Mutations in a nanobody designed against toxin YoeB

The target is toxin YoeB from Enterobacterales: MPFSFDDAAARQNWEKGKSLSVPPAGMRKYHDWRRYVLGGRTPADAARLTGDMNYEQLRGNGNLYSVRLTQQHRVLFSVEGMTVKVLEIGGHY

The starting nanobody, numbered sequentially along its chain: QVQLVESGGGLVQAGGSLRLSCAASGSTLRLDDAGWYRQAPGKQRELVAAIYFFDIIEYADSVKGRFTLSRDNAKNTVYLQMNSLKPEDTAVYYCNVEGGRSYWGQGTQVTVSS

The two are predicted to dock like this:
């Protein structure tokens, strides 16, 4: 069964003007990554296929991951079963 | 409960222009992920242009520089301005909106004659 993608919270924040600012090139990477995941790739493979995303599991939390959108901007997400749950877009950790 | 109303298709000579419109109504679904696909007879449906949240716009290589996607938030409508039309652009054009589910319009015929 392929991964599903839950970015509803991020979309609601964007609609309300509460999202962090991300340059267009960074958001194009986000969309490419999401498209690969929805097309049946794991989040890690999707990051590799998109390129230059520095997929990593965050130390001290086995359920928390990030991918890089720009030198300054990341996506924070969890993997819950077969769901990529987007927690924040545009943060730097 | 989302209804997509497409308009603007028709017959036009090569080199001409058309403007397609897709108005969403019914629920309060925003056009955060909205776009146009096309399908010519005997071919697979292909992406023409899409807008995604954060206002990211993507075009098929075959239409870059000739087609322009835009959105009017007040009218909840997405437009496709098609300039320098070629016979190869002849297809049924479909509006697509993603909002929990994928919604599609009924399609509008664009025919470009030489």
């Amino acid at each position: 069964m392929p991964f599903s993608f839950d970015d509803a919270a991020a979309r609601q924040n964007w609609e309300k003007g509460k999202s962090l600012s991300v340059p267009p090139a960074g958001m194009r990477k986000y969309h490419d990554w999401r498209r690969y995941v929805l097309g049946g790739r794991t989040p890690a493979d999707a990051a590799r296929l998109t390129g230059d995303m520095n997929y990593e599991q965050l130390r001290g939390n086995g359920n928390l991951y990030s991918v890089r959108l720009t030198q300054q901007h990341r996506v924070l997400f969890s993997v819950e079963g077969m769901t990529v749950k987007v927690l924040e877009i545009g943060g730097h950790y | 409960q989302v209804q997509l109303v497409e308009s603007g298709g028709g017959l036009v000579q090569a080199g001409g222009s058309l403007r397609l419109s897709c108005a969403a109504s019914g629920s309060t679904l925003r056009l955060d992920d909205a776009g146009w696909y096309r399908q010519a007879p005997g071919k697979q449906r292909e992406l023409v242009a899409a807008i995604y949240f954060f206002d990211i716009i993507e075009y098929a290589d075959s239409v870059k520089g000739r087609f322009t996607l835009s959105r009017d938030n007040a009218k909840n409508t997405v437009y496709l301005q098609m300039n320098s039309l070629k016979p190869e652009d002849t297809a049924v054009y479909y509006c697509n909106v993603e909002g929990g589910r994928s919604y599609w319009g009924q399609g509008t015929q664009v025919t470009v004659s030489s």

None of these binders has been made or tested, and all structures and binding effects are computed predictions.

1. Does D32N with F54W improve binding to the target? Prediction: yes, and both mutations enter the baseline, the best design so far. In CDR1, N32 removes a negative charge that sat near the target's acidic E15. In CDR2, W54 keeps the phenylalanine's contacts with target W14, S19, V22 and M27 and also reaches I89. Binder R30 loses its salt bridge to E15 but settles against W14, while binder L31 meets E15. Less repulsion or broader packing could explain the gain.

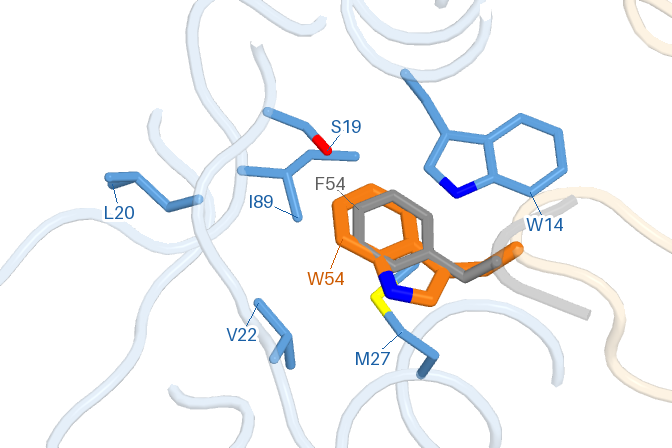
F54W beside target W14, S19, V22, M27 and I89, with the old side chain gray, the new one orange and target residues blue. The close-ups each come from a single predicted structure, whose polar contacts are dashed; the description keeps to bonds found in a majority of the models.

2. After W54D, how well does this binder bind? Prediction: probably better than before, and D54 joins the baseline. The aspartate still touches target W14 but gives up S19, V22, M27 and I89, forming a hydrogen bond to target H31 instead. Binder R30 and F53 also lose some packing. A well-placed polar bond seems to be worth more here than a large ring.

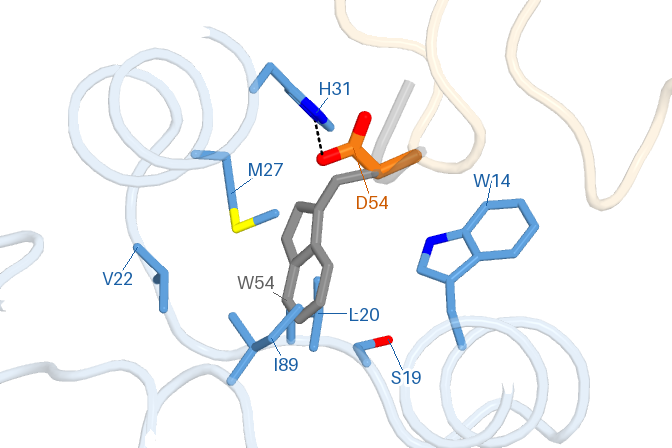
W54D with target W14, S19, V22, M27, H31 and I89.

3. Is the L31W, I57M mutant worth pursuing for binding? Prediction: no, it binds far worse, and the baseline stands. Binder L31 lies against target R11 and E15 and makes a backbone hydrogen bond to R11, whereas tryptophan keeps only the E15 contact. In CDR2, M57 gains a backbone hydrogen bond to target R28. Losing the hold on R11 may outweigh that, though the mutations are not separated.

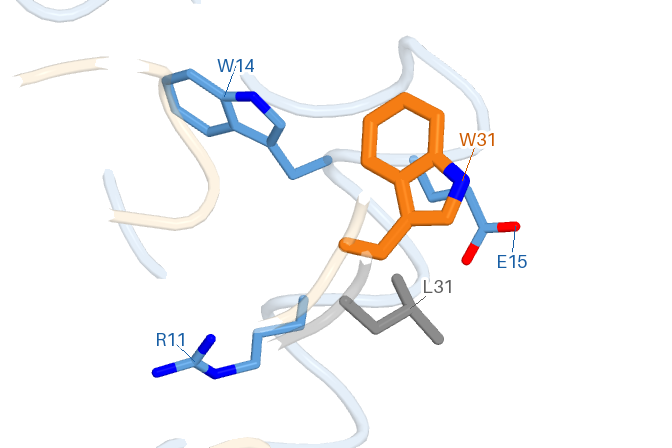
L31W with target R11, W14 and E15.

4. What happens to affinity for the target when I56F is introduced? Prediction: affinity falls, so I56 stays. The isoleucine in CDR2 nestles against helical target residues P24, M27, R28 and H31. Phenylalanine keeps R28 and H31 but loses P24 and M27, although binder D54 picks up M27. A flat ring probably fits this surface less well than a compact, branched side chain.

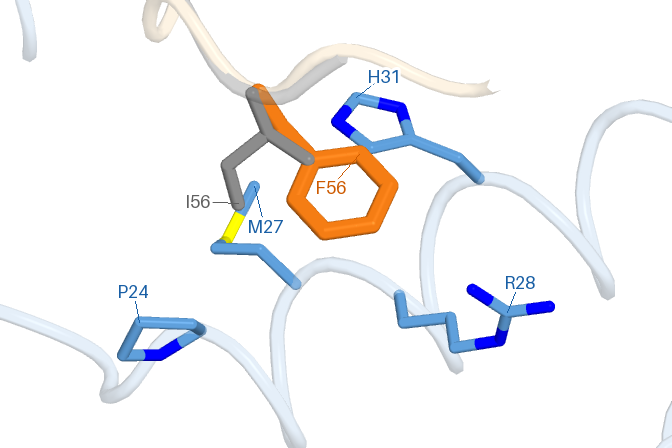
I56F with target P24, M27, R28 and H31.

5. Does I57L reduce binding to the target? Prediction: no, binding holds at about the same level, and the baseline keeps I57. Both isoleucine and leucine only graze target R28, so rearranging the branch probably changes little at the interface.

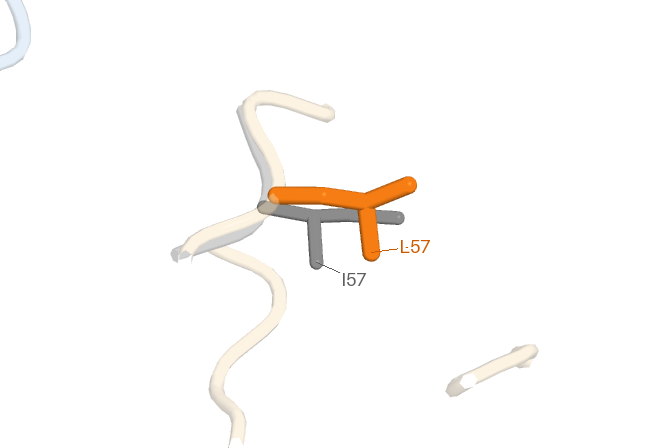
I57L, with no target residue near enough to be drawn.

6. Does Y52F with F53M improve binding to the target? Prediction: no, it makes binding far worse, and neither is kept. In the baseline's CDR2, Y52 rests on target H31 and hydrogen-bonds to R35, while F53 sits among target R11, W14, L20 and H31. The mutant lacks the tyrosine hydroxyl and the ring at 53, and either loss could matter. It cannot be placed reliably on the target, so its contacts are unknown.

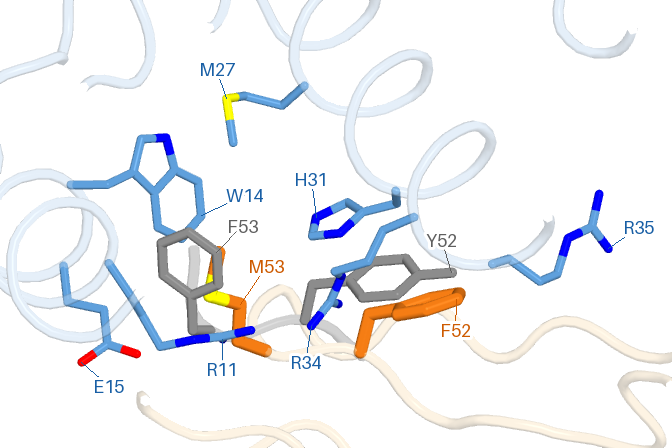
Y52F and F53M with target R11, W14, H31 and R35.

7. After L31I and I56F, how well does this binder bind? Prediction: probably less well than before, so the baseline is unchanged. I31 touches target E15 but loses the leucine's packing and backbone hydrogen bond with R11. F56 again lets go of target P24 and M27. Binder F53 gains a backbone hydrogen bond to W14, and D54 reaches M27. Since I56F is unfavorable alone, the cost of L31I is unclear.

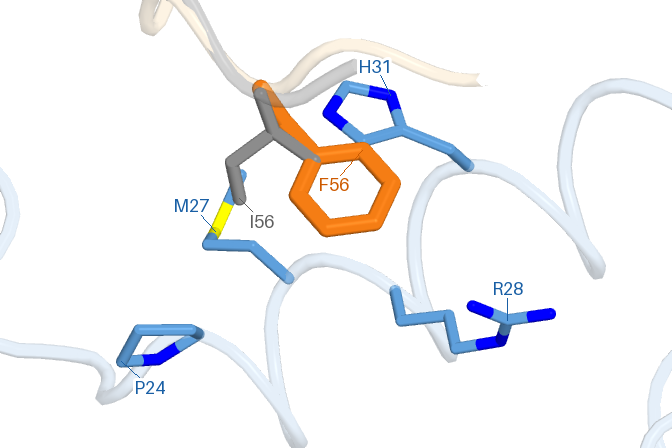
I56F with target P24, M27, R28 and H31.

8. Is the N32T mutant worth pursuing for binding? Prediction: not for binding, which is about unchanged, and N32 remains. Asparagine and threonine are both small, polar and uncharged, and each only brushes target R11, which may explain why the swap matters little in this baseline.

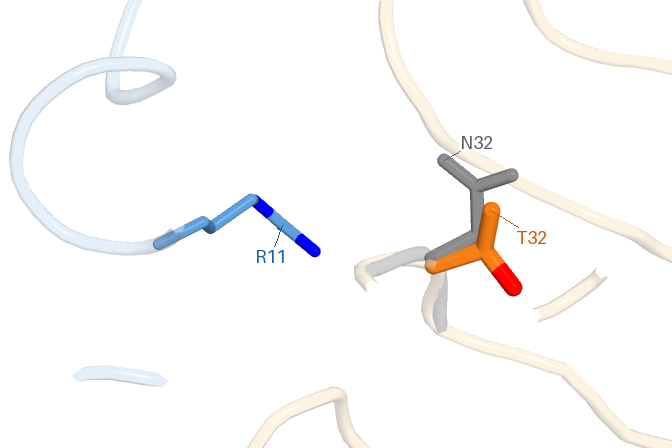
N32T beside target R11.

9. What happens to affinity when N32E and Y52K are introduced together? Prediction: affinity falls sharply, and both are dropped. No dependable binding position emerges, so any explanation is tentative. E32 restores a negative charge where the original aspartate sat near target E15. K52 replaces the ring that lay on target H31 and puts a positive charge where tyrosine bonded to the positive R35. Both could introduce repulsion.

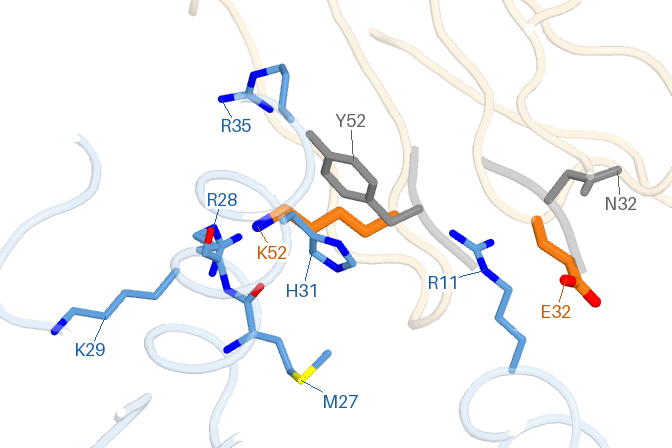
N32E and Y52K laid onto the earlier design's pose, with target R11, H31 and R35.

10. Does D33S with D55G reduce binding to the target? Prediction: yes, it reduces it, and the baseline keeps both aspartates. D33 in CDR1 forms salt bridges with target R11 and R34, while neutral serine only skims R34. G55 in CDR2 loses the aspartate's light touch on target W14. The missing salt bridges are the more obvious explanation, but glycine could also loosen the loop.

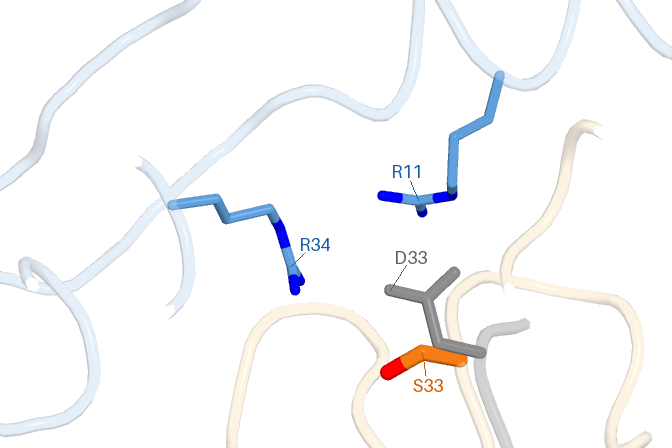
D33S with target R11 and R34.

11. Does L31I with D54L improve binding to the target? Prediction: no, it makes binding far worse, and neither is carried forward. The mutant's position on the target is uncertain. It alters L31, which holds target R11 and E15, and removes the carboxylate at 54, the likely partner in the hydrogen bond to target H31. Mutant 7 stays in place with L31I, which casts suspicion on D54L or the combination.

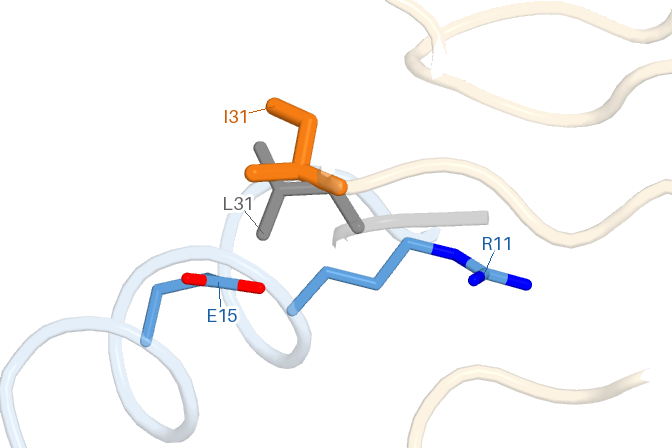
L31I with target R11 and E15.

12. After Y52E and F53L, how well does this binder bind? Prediction: probably far less well than before, and the baseline stands. The modelling finds no convincing complex. Glutamate might in principle pair with target R35, but it lacks the ring that covers H31, and leucine offers less surface to target R11, W14 and L20. As in mutant 6, the two aromatic residues seem hard to replace together.

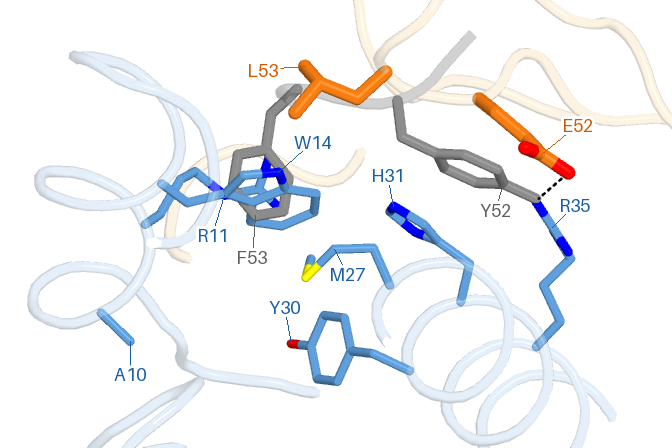
Y52E and F53L with target R11, W14, H31 and R35.

13. Is the D55T mutant worth pursuing for binding? Prediction: no, it binds far worse, so D55 stays. The aspartate makes only slight contact with target W14, yet the mutant has no well-defined place on the target. The contacts do not explain this. Perhaps D55 supports a CDR2 turn that threonine, branched close to the backbone, adopts poorly.

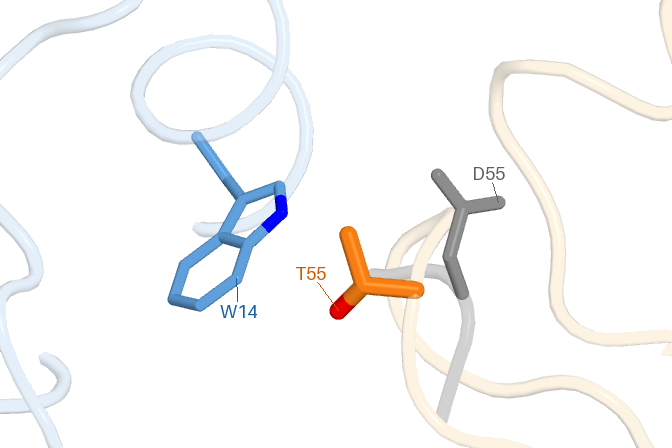
D55T beside target W14.

14. What happens to affinity when G100M and S102A are introduced? Prediction: affinity rises, and both join the baseline. Neither of the old CDR3 residues has a lasting contact with the target. M100 now lies against F5 and D6 in a target strand and forms a backbone-to-backbone hydrogen bond with F5, while A102 grazes target L38. Binder E98 gains a backbone hydrogen bond to R34, and the contact with target M27 passes from I56 to F53. Engaging CDR3 probably drives the gain, though neither mutation is tried alone.

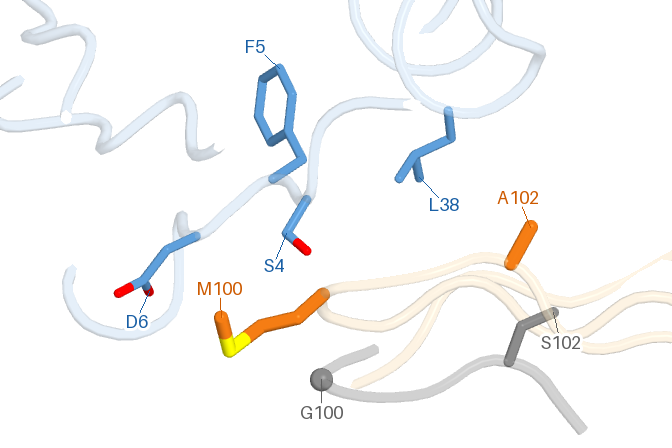
G100M and S102A with target S4, F5, D6 and L38.

15. Does R30L with I56Y reduce binding to the target? Prediction: yes, it reduces it greatly, and both are discarded. In this baseline, R30 forms a salt bridge with target E15, which leucine can touch but cannot pair with electrostatically. Y56 keeps target R28 but loses P24 and H31. This echoes the apparent poor fit of phenylalanine at 56, and the lost salt bridge may add to the cost.

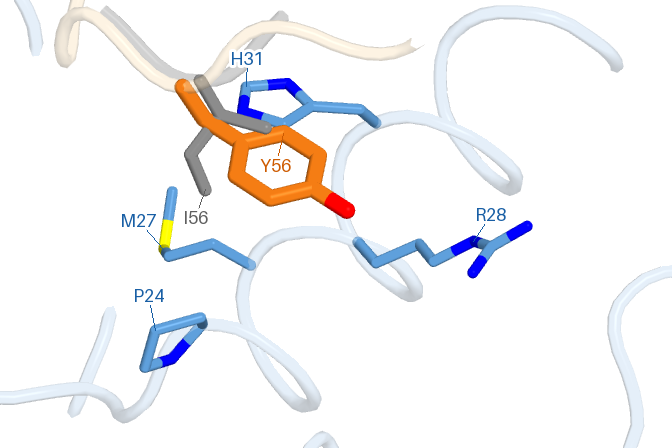
I56Y with target P24, M27, R28 and H31.

16. Does D33N improve binding to the target? Prediction: no, it makes binding worse, so D33 stays. Asparagine has nearly the same shape but no charge, and the salt bridges to target R11 and R34 fade to glancing contacts. New contacts from binder F53 to Y30, I56 to M27 and E98 to R11 do not compensate. Consistent with mutant 10, the negative charge appears to be what matters.

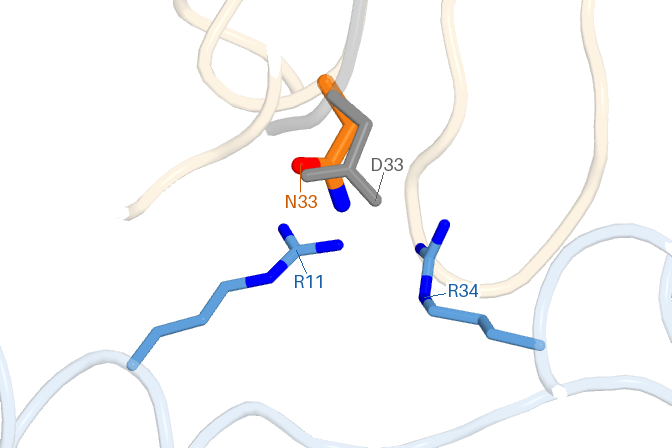
D33N with target R11 and R34.

17. After L31F and Y52H, how well does this binder bind? Prediction: probably far less well than before, and neither is kept. F31 retains the backbone hydrogen bond to target R11 and the contact with E15. H52 still rests on target H31 and hydrogen-bonds to R35, and binder F53 even gains target Y30. With the same partners preserved, the contacts leave this drop unexplained.

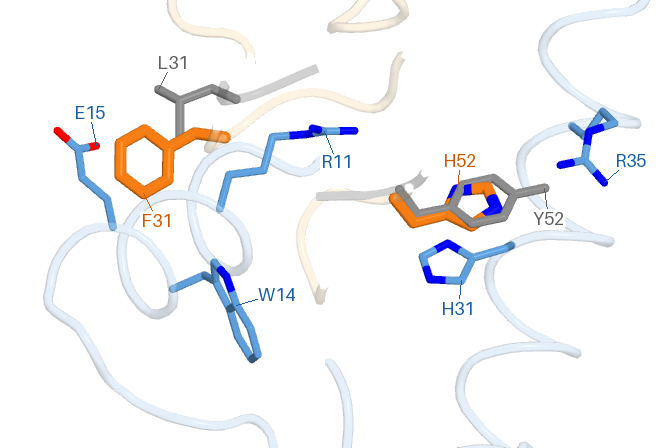
L31F and Y52H with target R11, E15, H31 and R35.

18. Is N32T worth pursuing for binding now that the baseline carries M100 and A102? Prediction: no, it binds worse, and N32 remains. Threonine still only brushes target R11, but binder F53 loses its contact with target L20. Because the same mutation is neutral in mutant 8, the cost may be indirect and depend on the rest of the binder.

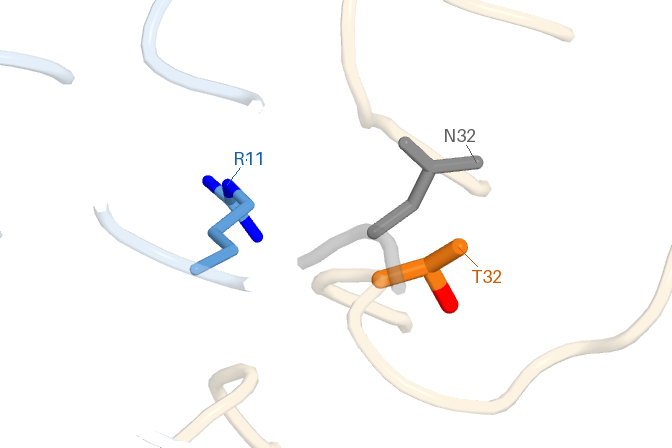
N32T beside target R11.

The best design is mutant 14, which differs from the start by D32N, F54D, G100M and S102A. It is predicted to bind far better than the starting nanobody, with a confidently modelled interface.

Its sequence is: QVQLVESGGGLVQAGGSLRLSCAASGSTLRLNDAGWYRQAPGKQRELVAAIYFDDIIEYADSVKGRFTLSRDNAKNTVYLQMNSLKPEDTAVYYCNVEGMRAYWGQGTQVTVSS

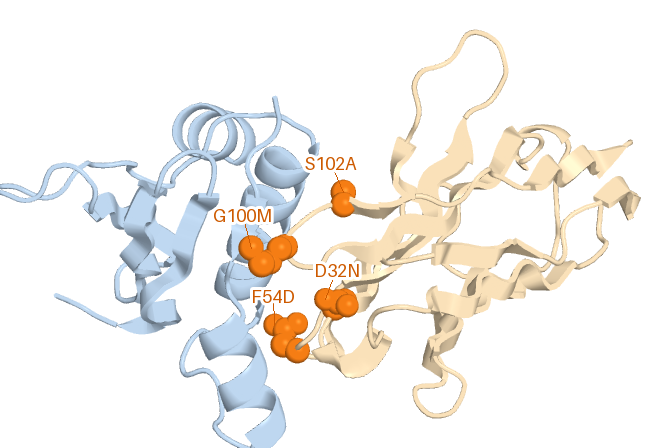
The whole final complex, with the target pale blue, the binder pale orange and the side chains that differ from the start as orange spheres.

What does this target want from a binder? The predictions favor complementary charges along its helices: binder D33 between target R11 and R34, R30 opposite E15, and E58 opposite R35, although E58 also lies near the target's acidic D32. In CDR2 they favor an aromatic pair, with Y52 meeting target H31 and R35, and F53 set among R11, W14, L20, M27 and H31. Beside these, position 54 does best with a small hydrogen-bonding partner for H31, and 56 with a compact aliphatic side chain against P24 and R28. Leucine at binder position 31 holds target R11 through a backbone hydrogen bond. CDR3 extends the interface, with E98 and G99 bonding to target R34 and M100 meeting the strand at F5 and D6.

The predictions argue against neutralizing D33, placing a ring at 56 or putting threonine at 55. Replacing R30, L31, Y52 or F53 also looks risky, as does an acid at binder position 32, although that evidence comes only from paired mutations.